# An antibody Fv against a Mucilaginibacter phage tail protein

The target, a phage tail protein from Mucilaginibacter sp., or possibly one domain of it: MNPYIGEIRMTAFDYAPKFWLTCNGMELNIREFNELYEVIGTTYGGDGKETFRLPDLSGRVPIHYGQGEGLSNYPMNQVTGSEFATLHTNTGKPAEGAVYTNETETGLINIQPALAVNFIIATFGAKHYK

The starting Fv: VH: EVQLVQSGPELKKPGASVKVSCKASGYSFTEFIINWVRQAPGQGLEWMGWIQTGTGTPTYADDFKGRFVFSLDTSVSTAYLQISSLKAEDTAVYYCERESPLSNWGQGTLVTVSS VL: DIQVTQSPSSLSASVGDRVTITCITSTDVDIYLNWYQQKPGKVPKLLISGASRLAPGVPSRFSGSGSGTDFTLTISSLQPEDVATYYCLQLDEDFDTFGQGTKVEIK

This is the structural model for those sequences.
């Protein structure tokens, strides 16, 4: 099945096949990639005159955009979260007696168990109906 | 500006080898494949295969499996075509091309094989 | 392997004529077909990508149509500078295939 231009897929291989690019935030020339630009615009960056950018999923999990009931609003391209969290007392001091692994300072590792895979975006594809 | 600059013409005897270079500039070399295309004198374009520049993995059309080898040096953004055991029918212009999304062609390298 | 049959192999037409070149593929390739122009002594140049998408800087008298197995390149009003050989290229994930080429000349 042919992809839609701008479709993102996960793959187990570490390269992008023909007609795809890796979602690594690469800056692209609008004139060369005008059809992809018509789909994603400058949502992920660029000056909108000569350049635009791909999504950058390096080290990030995708989430659905918008606002779920009782949740924060996440517009397209919202980058959020932190790899480390810091514990503090009510007075703002680091928690006493805490022993942390993989700390660089006083923070806790805030990354769930995860497996890195490749995310690719289609630059060439079939038009879709409506 | 995207450019593919190829090495100069080669004159070889049958049985020799040749290595054609294709230096890329103006874009992220390892993100786009490089095609190789042959055009014998007075003939049409003939797709030889491609190389995945991120991995160095080549794919060859059936007629080009054997004596034809694609390779890379990513440190200088350069793709190579090596032809061994040259035959007279290898006389052609050899092009490198960045196919997608807009086709960018090297200027071509004439390889002439004659006694 | 996908076979690509381009026709005609050559044609001669007058300035202002409508010119049509056809490519037929042996299997369904959706819109994965490009058209190239090669003027005498020059490198090939992309005209049409994805069966119908006009490349930047290409005059609007060029157009492409078709999907699946039957594809057409049309020059709506042939000009002297359009003297060239035209190729279709079937694109695939692993292998590409050129048509045999169509040489276009002015009468």
């Amino acid at each position: 099945m042919n992809p839609y231009i701008g479709e993102i897929r996960m793959t187990a291989f570490d390269y992008a096949p023909k007609f795809w690019l890796t979602c690594n935030g690469m800056e692209l020339n609008i004139r060369e990639f005008n059809e992809l630009y018509e789909v994603i615009g400058t949502t992920y960056g660029g000056d909108g005159k000569e350049t635009f950018r791909l999504p950058d999923l390096s080290g990030r999990v995708p989430i659905h955009y918008g606002q779920g009931e009782g949740l924060s609003n996440y517009p397209m391209n919202q980058v959020t979260g932190s790899e480390f969290a810091t514990l503090h007392t009510n007075t703002g001091k680091p928690a006493e007696g805490a022993v942390y692994t993989n700390e660089t300072e006083t923070g806790l590792i805030n990354i769930q168990p995860a497996l890195a895979v490749n995310f690719i975006i289609a630059t060439f594809g079939a038009k879709h109906y409506k | 500006e995207v450019q593919l600059v190829q090495s100069g013409p080669e004159l070889k005897k049958p049985g020799a080898s040749v290595k054609v270079s294709c230096k890329a500039s103006g874009y992220s070399f390892t993100e786009f494949i490089i095609n190789w295309v042959r055009q014998a004198p007075g003939q049409g374009l003939e797709w030889m295969g491609w190389i995945q520049t991120g991995t160095g993995t080549p794919t060859y059309a059936d007629d080009f499996k054997g004596r034809f080898v694609f390779s890379l040096d990513t440190s200088v953004s350069t793709a190579y075509l090596q032809i061994s055991s040259l035959k007279a029918e290898d006389t052609a212009v050899y092009y490198c091309e960045r196919e997608s999304p807009l086709s960018n062609w090297g200027q071509g390298t004439l390889v002439t094989v004659s006694s | 392997d996908i076979q690509v049959t381009q026709s005609p192999s050559s044609l001669s037409a007058s300035v202002g004529d409508r010119v049509t070149i056809t490519c037929i593929t042996s299997t369904d390739v959706d819109i994965y077909l490009n058209w190239y122009q090669q003027k005498p002594g020059k490198v090939p140049k992309l005209l049409i990508s994805g069966a119908s998408r006009l490349a930047p800087g290409v005059p609007s008298r060029f157009s492409g149509s078709g999907s699946g197995t039957d594809f057409t390149l049309t020059i709506s009003s042939l000009q002297p500078e359009d003297v060239a050989t035209y190729y279709c290229l079937q694109l695939d994930e692993d292998f590409d295939t050129f048509g045999q080429g169509t040489k276009v000349e002015i009468k």

Heavy-chain residues carry the prefix H:, light-chain residues carry L:, and target residues have no prefix. Numbering is sequential along each chain and follows no antibody scheme. All structures and binding effects here are computed, and none is measured.

The site consists mostly of target loops. At the start, the heavy chain lies against Tyr15, Leu21, Met26, Glu32 and Phe33, while the light chain meets Asn2, Phe19, Arg31, Glu35, Phe124 and Gly125. Both chains reach Lys18. Each mutant is made from the baseline, the best design so far, and compared with it.

## The CDR3 loops

The first mutant has isoleucine in place of L:Glu93 and tyrosine in place of L:Asp96, both in CDR-L3. It is a far poorer predicted binder, and the starting design remains the baseline. L:Glu93 only grazes Lys18, whereas L:Asp96 forms a salt bridge with it. The mutant has no reliable modelled complex, so its contacts are unknown. Losing the salt bridge is a plausible cost, since tyrosine is neutral and much bulkier, but the swaps cannot be judged separately.

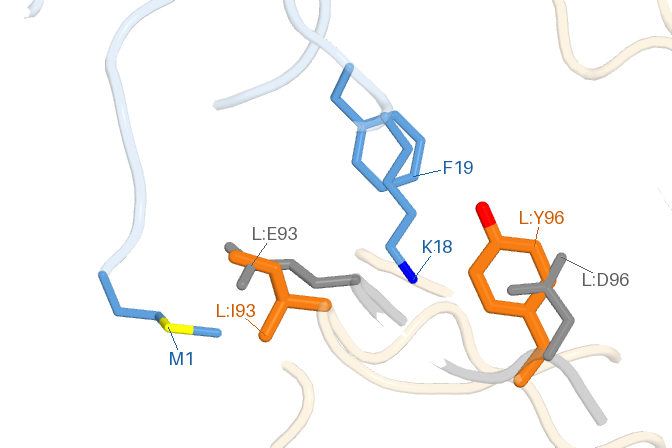
Tyrosine in place of L:Asp96 and isoleucine in place of L:Glu93, with old side chains gray, new ones orange, and target Met1, Lys18 and Phe19 blue. In every panel, a dashed line is a polar contact in that particular model; some don't hold up in repeat predictions, and the text doesn't count them.

Next come glutamine in place of H:Glu99, in CDR-H3, and phenylalanine in place of L:Leu91, in CDR-L3. This mutant is more likely to bind, by the model, and becomes the baseline. H:Gln99 gives up the glutamate's salt bridge with Lys18 and rests against Phe19. L:Phe91 touches Phe19 and Phe124, as the leucine does, but offers them an aromatic ring. Elsewhere H:Ser100 gains a hydrogen bond to Glu32, while L:Asp30 stops packing against Asn2, L:Tyr32 leaves Phe19, and the L:Asp92 backbone loses its hydrogen bond to Lys18. A better fit around the target's rings may outweigh these losses, though neither swap can take the credit alone.

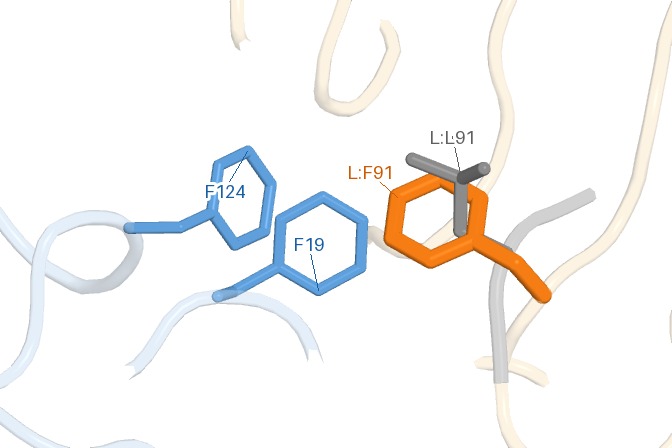
Phenylalanine in place of L:Leu91, with target Phe19 and Phe124.

Lysine in place of H:Leu102, in CDR-H3, gives a poorer predicted binder and is not kept. Both side chains lie against Glu32, but the lysine forms no salt bridge despite its opposite charge. Neighbouring H:Pro101 also loses its contact with Glu32. The swap seems to loosen the loop's fit without gaining a charge pair in return.

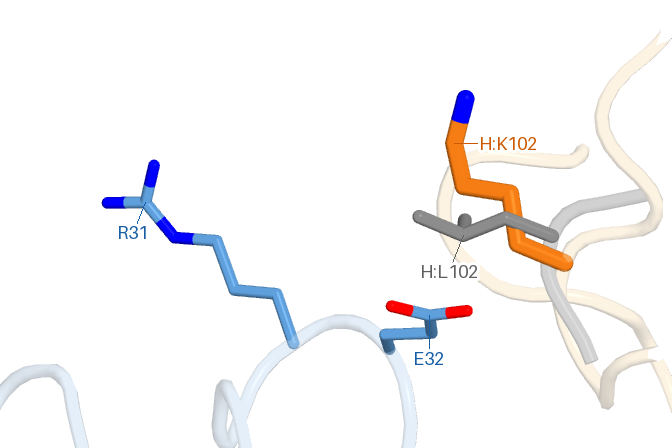
Lysine in place of H:Leu102, with target Arg31 and Glu32.

## Around Phe124 and Lys18

With asparagine in place of L:Gly50, in CDR-L2, the Fv is far less likely to bind, by the model. The baseline stands. The glycine only brushes Phe124, and the mutant cannot be placed on the target with confidence. There may be little room for a side chain here, or the loop may need a backbone shape that glycine adopts easily.

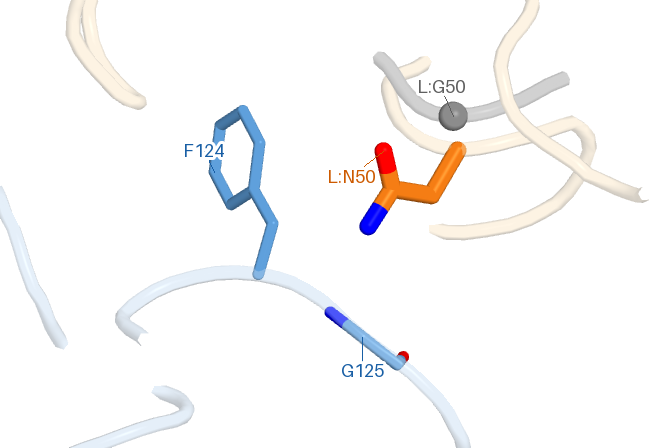
Asparagine in place of L:Gly50, with target Phe124 and Gly125.

Another mutant combines asparagine in place of H:Ser28, in CDR-H1, with glycine in place of L:Asp96. It is a much poorer predicted binder, and both swaps are dropped. H:Ser28 hardly reaches Met26, while L:Asp96 supplies the remaining salt bridge to Lys18. No dependable pose shows the new contacts. Both mutants lacking this aspartate fare badly, which suggests that the charge pair matters, although each carries a second swap.

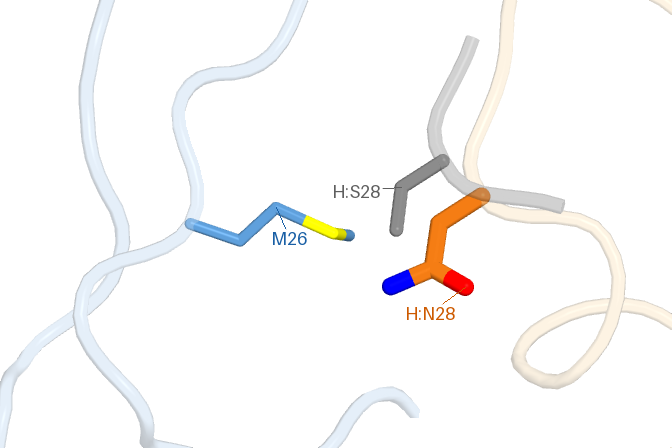
Asparagine in place of H:Ser28, with target Met26.

Valine in place of H:Pro101, together with proline in place of L:Gly50, makes binding less likely, by the model. Neither is kept. In the baseline, H:Pro101 sits against Glu32 and Phe33, and L:Gly50 lies at the edge of Phe124. The mutant's position is uncertain. Proline restricts the backbone and glycine frees it, so either swap could reshape its loop.

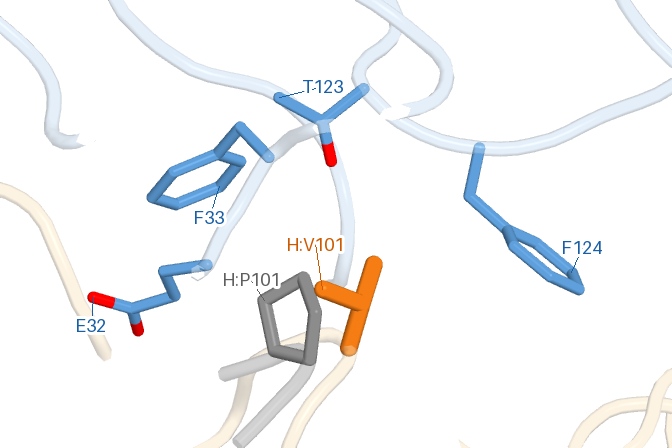
Valine in place of H:Pro101, with target Glu32, Phe33, Thr123 and Phe124.

Lysine in place of L:Phe91 leaves the Fv about as likely to bind, by the model, and the baseline keeps phenylalanine. The lysine still lies against Phe19, presumably through its hydrocarbon stem, but loses Phe124 and brings a positive charge close to Lys18. H:Gln99 also leaves Phe19. In return, L:Tyr32 regains Phe19 and the L:Asp92 backbone again hydrogen-bonds to Lys18. These changes may roughly cancel, and an aromatic ring does not appear essential here.

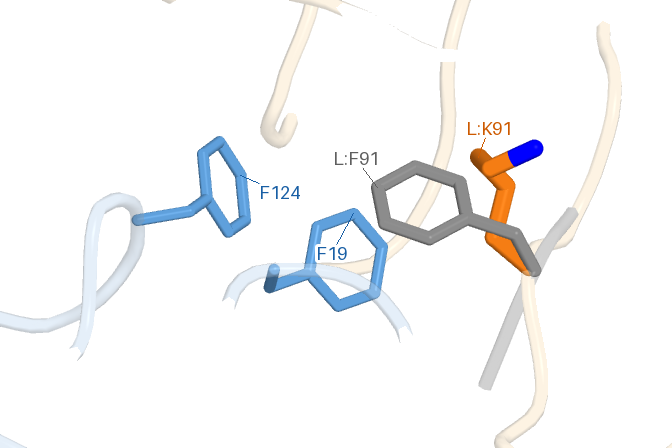
Lysine in place of L:Phe91, with target Phe19 and Phe124.

## The heavy chain at Tyr15 and Phe33

The next swaps are asparagine in place of H:Gln52, in CDR-H2, and threonine in place of H:Ser100, in CDR-H3. The result is a poorer predicted binder, which is set aside. Glutamine lies against Tyr15, but the shorter asparagine scarcely reaches it. Threonine touches Phe33 and lacks the serine's hydrogen bond to Glu32. H:Pro101 also loses Glu32, and L:Ile31 loses Phe124. Both swaps are chemically conservative, yet each gives up a contact, and either could account for the decline.

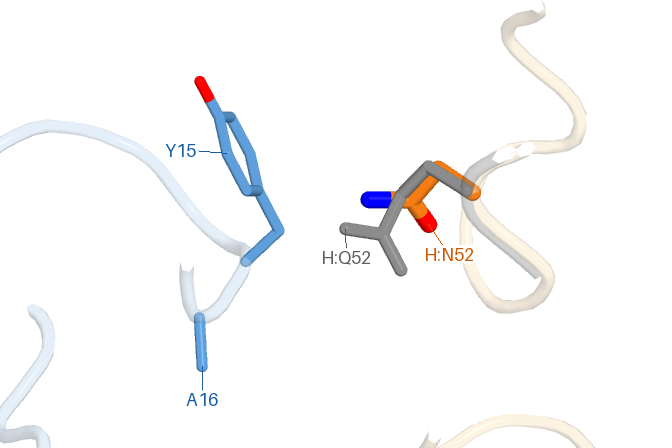
Asparagine in place of H:Gln52, with target Tyr15 and Ala16.

A mutant with tryptophan in place of H:Phe32, in CDR-H1, and glutamate in place of H:Leu102 is far less likely to bind, by the model. The baseline is unchanged. H:Phe32 rests on a hydrophobic patch of Leu21, Met26 and Phe33, and H:Leu102 lies against Glu32. Without a trustworthy pose, the reasons are conjecture: tryptophan may be too large for the patch, and the new glutamate may repel Glu32.

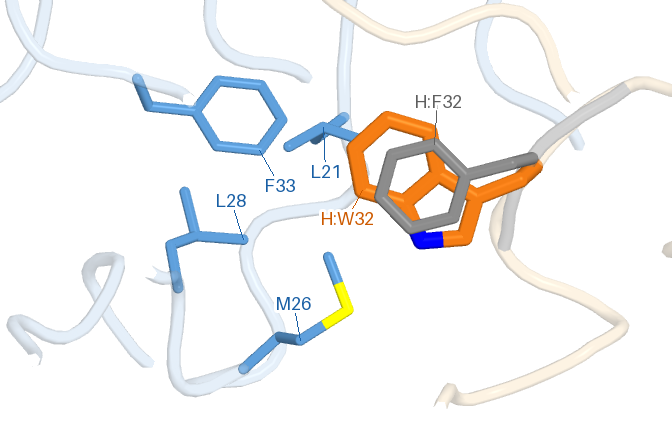
Tryptophan in place of H:Phe32, with target Leu21, Met26, Leu28 and Phe33.

Glutamate in place of H:Phe32, on its own, yields a far poorer predicted binder and is discarded. The complex is again uncertain, but this time the loss belongs to a single swap. A carboxylate is costly to bury against Leu21, Met26 and Phe33, and it cannot supply the ring's nonpolar surface. This probably explains the preference for phenylalanine.

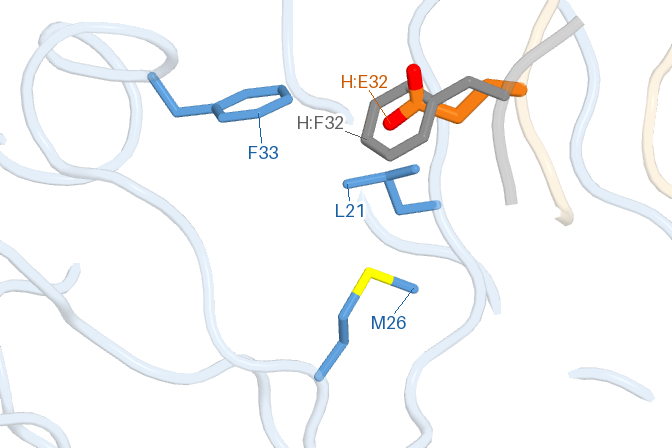
Glutamate in place of H:Phe32, with target Leu21, Met26 and Phe33.

## The contacts at Glu35, Asn2 and Met26

In CDR-L2, phenylalanine goes in place of L:Arg53 and isoleucine in place of L:Pro56. By the model, this mutant is much less likely to bind, so neither swap stays. In the baseline, the arginine lies against Glu35 and Phe124, forms a salt bridge with Glu35 and hydrogen-bonds to the Gly125 backbone. The proline touches Arg31. No convincing pose emerges for the mutant. Phenylalanine cannot reproduce the arginine's polar bonds, which is a likely cost, though removing the proline may contribute.

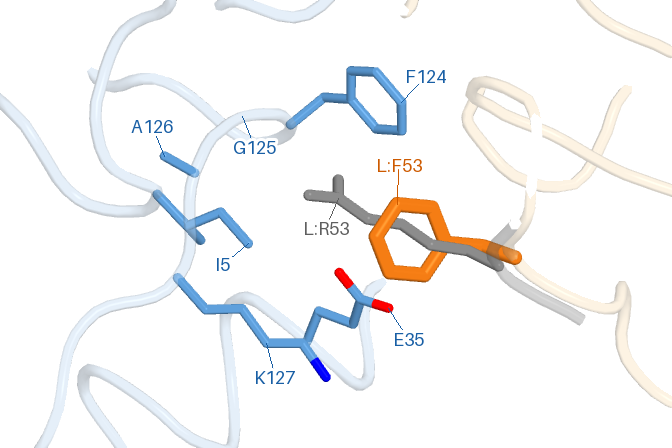
Phenylalanine in place of L:Arg53, with target residues including Glu35, Phe124, Gly125 and Lys127.

Asparagine in place of L:Tyr32, in CDR-L1, makes a better predicted binder and is carried forward. Both residues hydrogen-bond to Asn2 and touch Phe124. Elsewhere, H:Glu31 loses a hydrogen bond to Asn24 and H:Phe32 loses contact with Met26. The contacts do not explain the gain, although they show that a small amide can reach the same partners as the large ring.

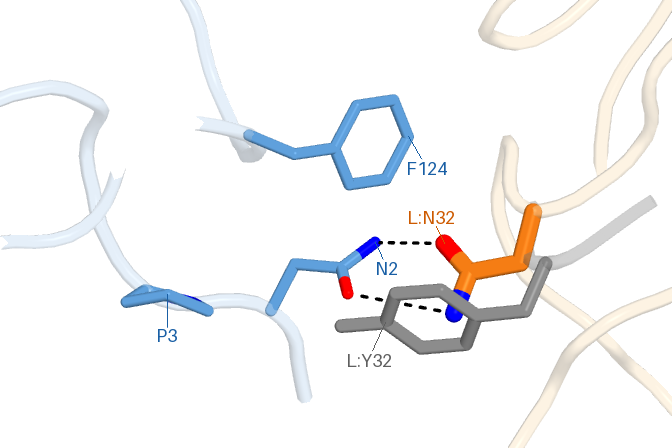
Asparagine in place of L:Tyr32, with target Asn2, Pro3 and Phe124.

Valine in place of H:Glu31, in CDR-H1, comes with lysine in place of H:Gly54, in CDR-H2. The mutant is more likely to bind, by the model, and both swaps join the baseline. Valine loses the glutamate's hydrogen bond to Thr22 but stays against Met26, a natural partner for a nonpolar side chain. Lysine lies against Tyr15, which the glycine only skims. The benefit could come from the hydrophobic match at Met26, the added cover on Tyr15, or both.

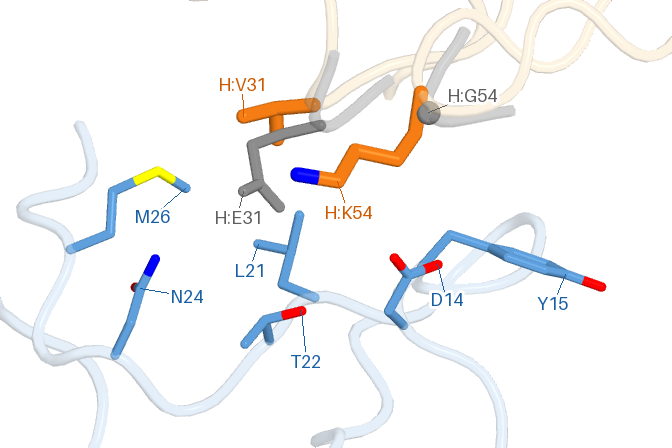
Valine in place of H:Glu31 and lysine in place of H:Gly54, with target residues including Asp14, Tyr15, Thr22 and Met26.

## Between Asn2 and Phe124

Methionine in place of H:Gln99 is paired with asparagine in place of L:Ile31, in CDR-L1. This is a poorer predicted binder, and the baseline holds. Methionine keeps the contact with Phe19 and adds Lys18. Asparagine trades the isoleucine's packing against Phe124 for hydrogen bonds to Asn2 and the Gly125 backbone. Meanwhile H:Trp50 leaves Lys18, L:Asp30 loses its hydrogen bond to Asn2, and L:Arg53 loses its bond to Gly125. The new contacts thus seem merely to replace existing ones, while Phe124 loses a partner.

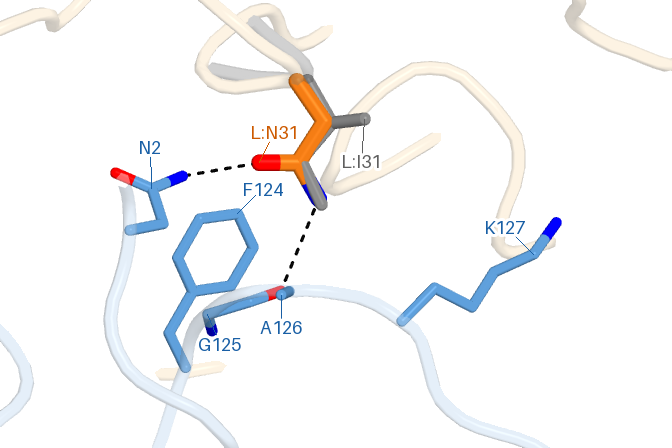
Asparagine in place of L:Ile31, with target residues including Asn2, Phe124 and Gly125.

Taken alone, asparagine in place of L:Ile31 leaves the Fv less likely to bind, by the model, and is not adopted. Again the contact with Phe124 goes, and the asparagine hydrogen-bonds to Asn2 while L:Asp30 ceases to. This swap is therefore enough to cause a decline, probably because it sacrifices hydrophobic packing for no net polar gain.

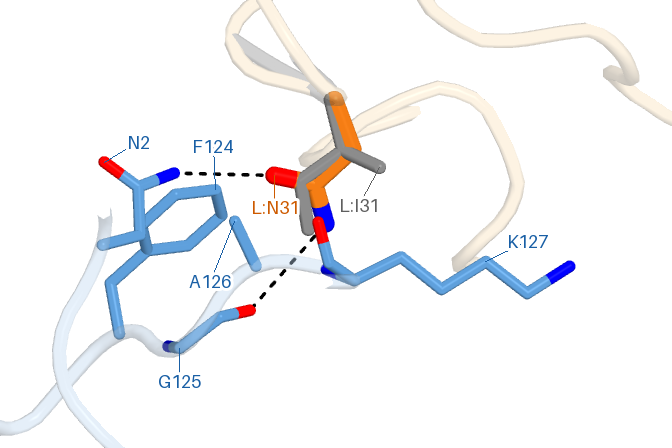
Asparagine in place of L:Ile31, with target Asn2 and the stretch from Phe124 to Lys127.

With threonine in place of H:Ser28 and asparagine in place of L:Ile31, the mutant is a poorer predicted binder than the baseline and is dropped. Neither H:Ser28 nor H:Thr28 holds a lasting contact with the target. L:Asn31 again leaves Phe124 and takes over the Asn2 hydrogen bond from L:Asp30, which is the likely source of the loss.

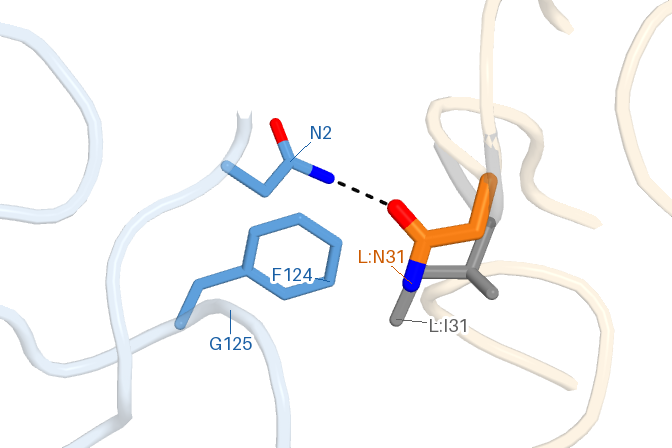
Asparagine in place of L:Ile31, with target Asn2, Phe124 and Gly125.

Isoleucine in place of H:Leu102 accompanies asparagine in place of L:Ile31. Binding is less likely, by the model, and neither swap is kept. H:Ile102 rests against Glu32 as the leucine does. L:Asn31 makes the same exchange of Phe124 for Asn2, and L:Asp30 again loses its hydrogen bond. The heavy-chain swap preserves its contact but evidently does not offset that cost.

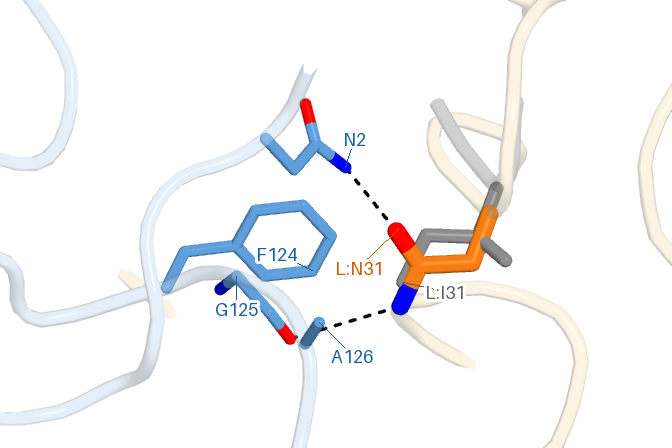
Asparagine in place of L:Ile31, with target Asn2, Phe124, Gly125 and Ala126.

## The whole interface

The best design overall has valine in place of H:Glu31, lysine in place of H:Gly54, glutamine in place of H:Glu99, asparagine in place of L:Tyr32 and phenylalanine in place of L:Leu91. It is a far better predicted binder than the starting Fv, and its interface is modelled with confidence.

Its sequence: VH: EVQLVQSGPELKKPGASVKVSCKASGYSFTVFIINWVRQAPGQGLEWMGWIQTKTGTPTYADDFKGRFVFSLDTSVSTAYLQISSLKAEDTAVYYCERQSPLSNWGQGTLVTVSS VL: DIQVTQSPSSLSASVGDRVTITCITSTDVDINLNWYQQKPGKVPKLLISGASRLAPGVPSRFSGSGSGTDFTLTISSLQPEDVATYYCLQFDEDFDTFGQGTKVEIK

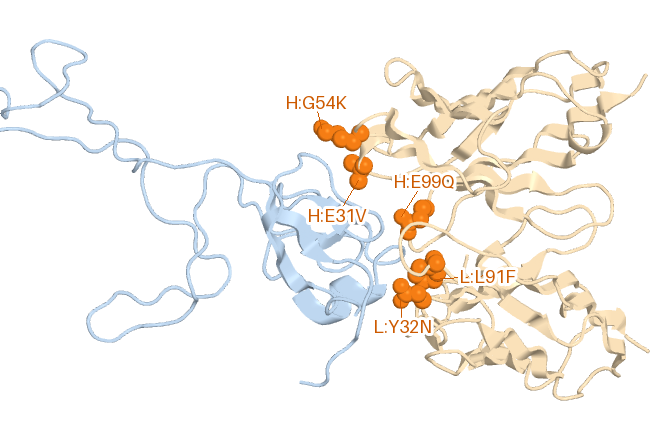
The whole final complex, with the target pale blue, the binder pale orange, and side chains that differ from the start as orange spheres.

The predictions favor nonpolar cover for the target's hydrophobic residues. Single swaps support phenylalanine at H:32, against Phe33, and isoleucine at L:31, against Phe124. Paired swaps support valine at H:31 on Met26 with lysine at H:54 on Tyr15, and neutral glutamine at H:99 with phenylalanine at L:91 around Phe19, although lysine does about as well at L:91. At L:32, beside Asn2, asparagine is preferred to tyrosine.

The favored designs also retain charge pairs: L:Asp96 with Lys18, L:Arg53 with Glu35, and the untested H:Arg98 with Glu32. They keep the reach of H:Gln52 toward Tyr15, and the fit of H:Ser100, H:Pro101 and an aliphatic H:102 around Glu32.

The predictions argue against an acid at H:32, a charge at H:102, replacing the glycine at L:50, and trading the packing at L:31 for a hydrogen bond that a neighbour already supplies.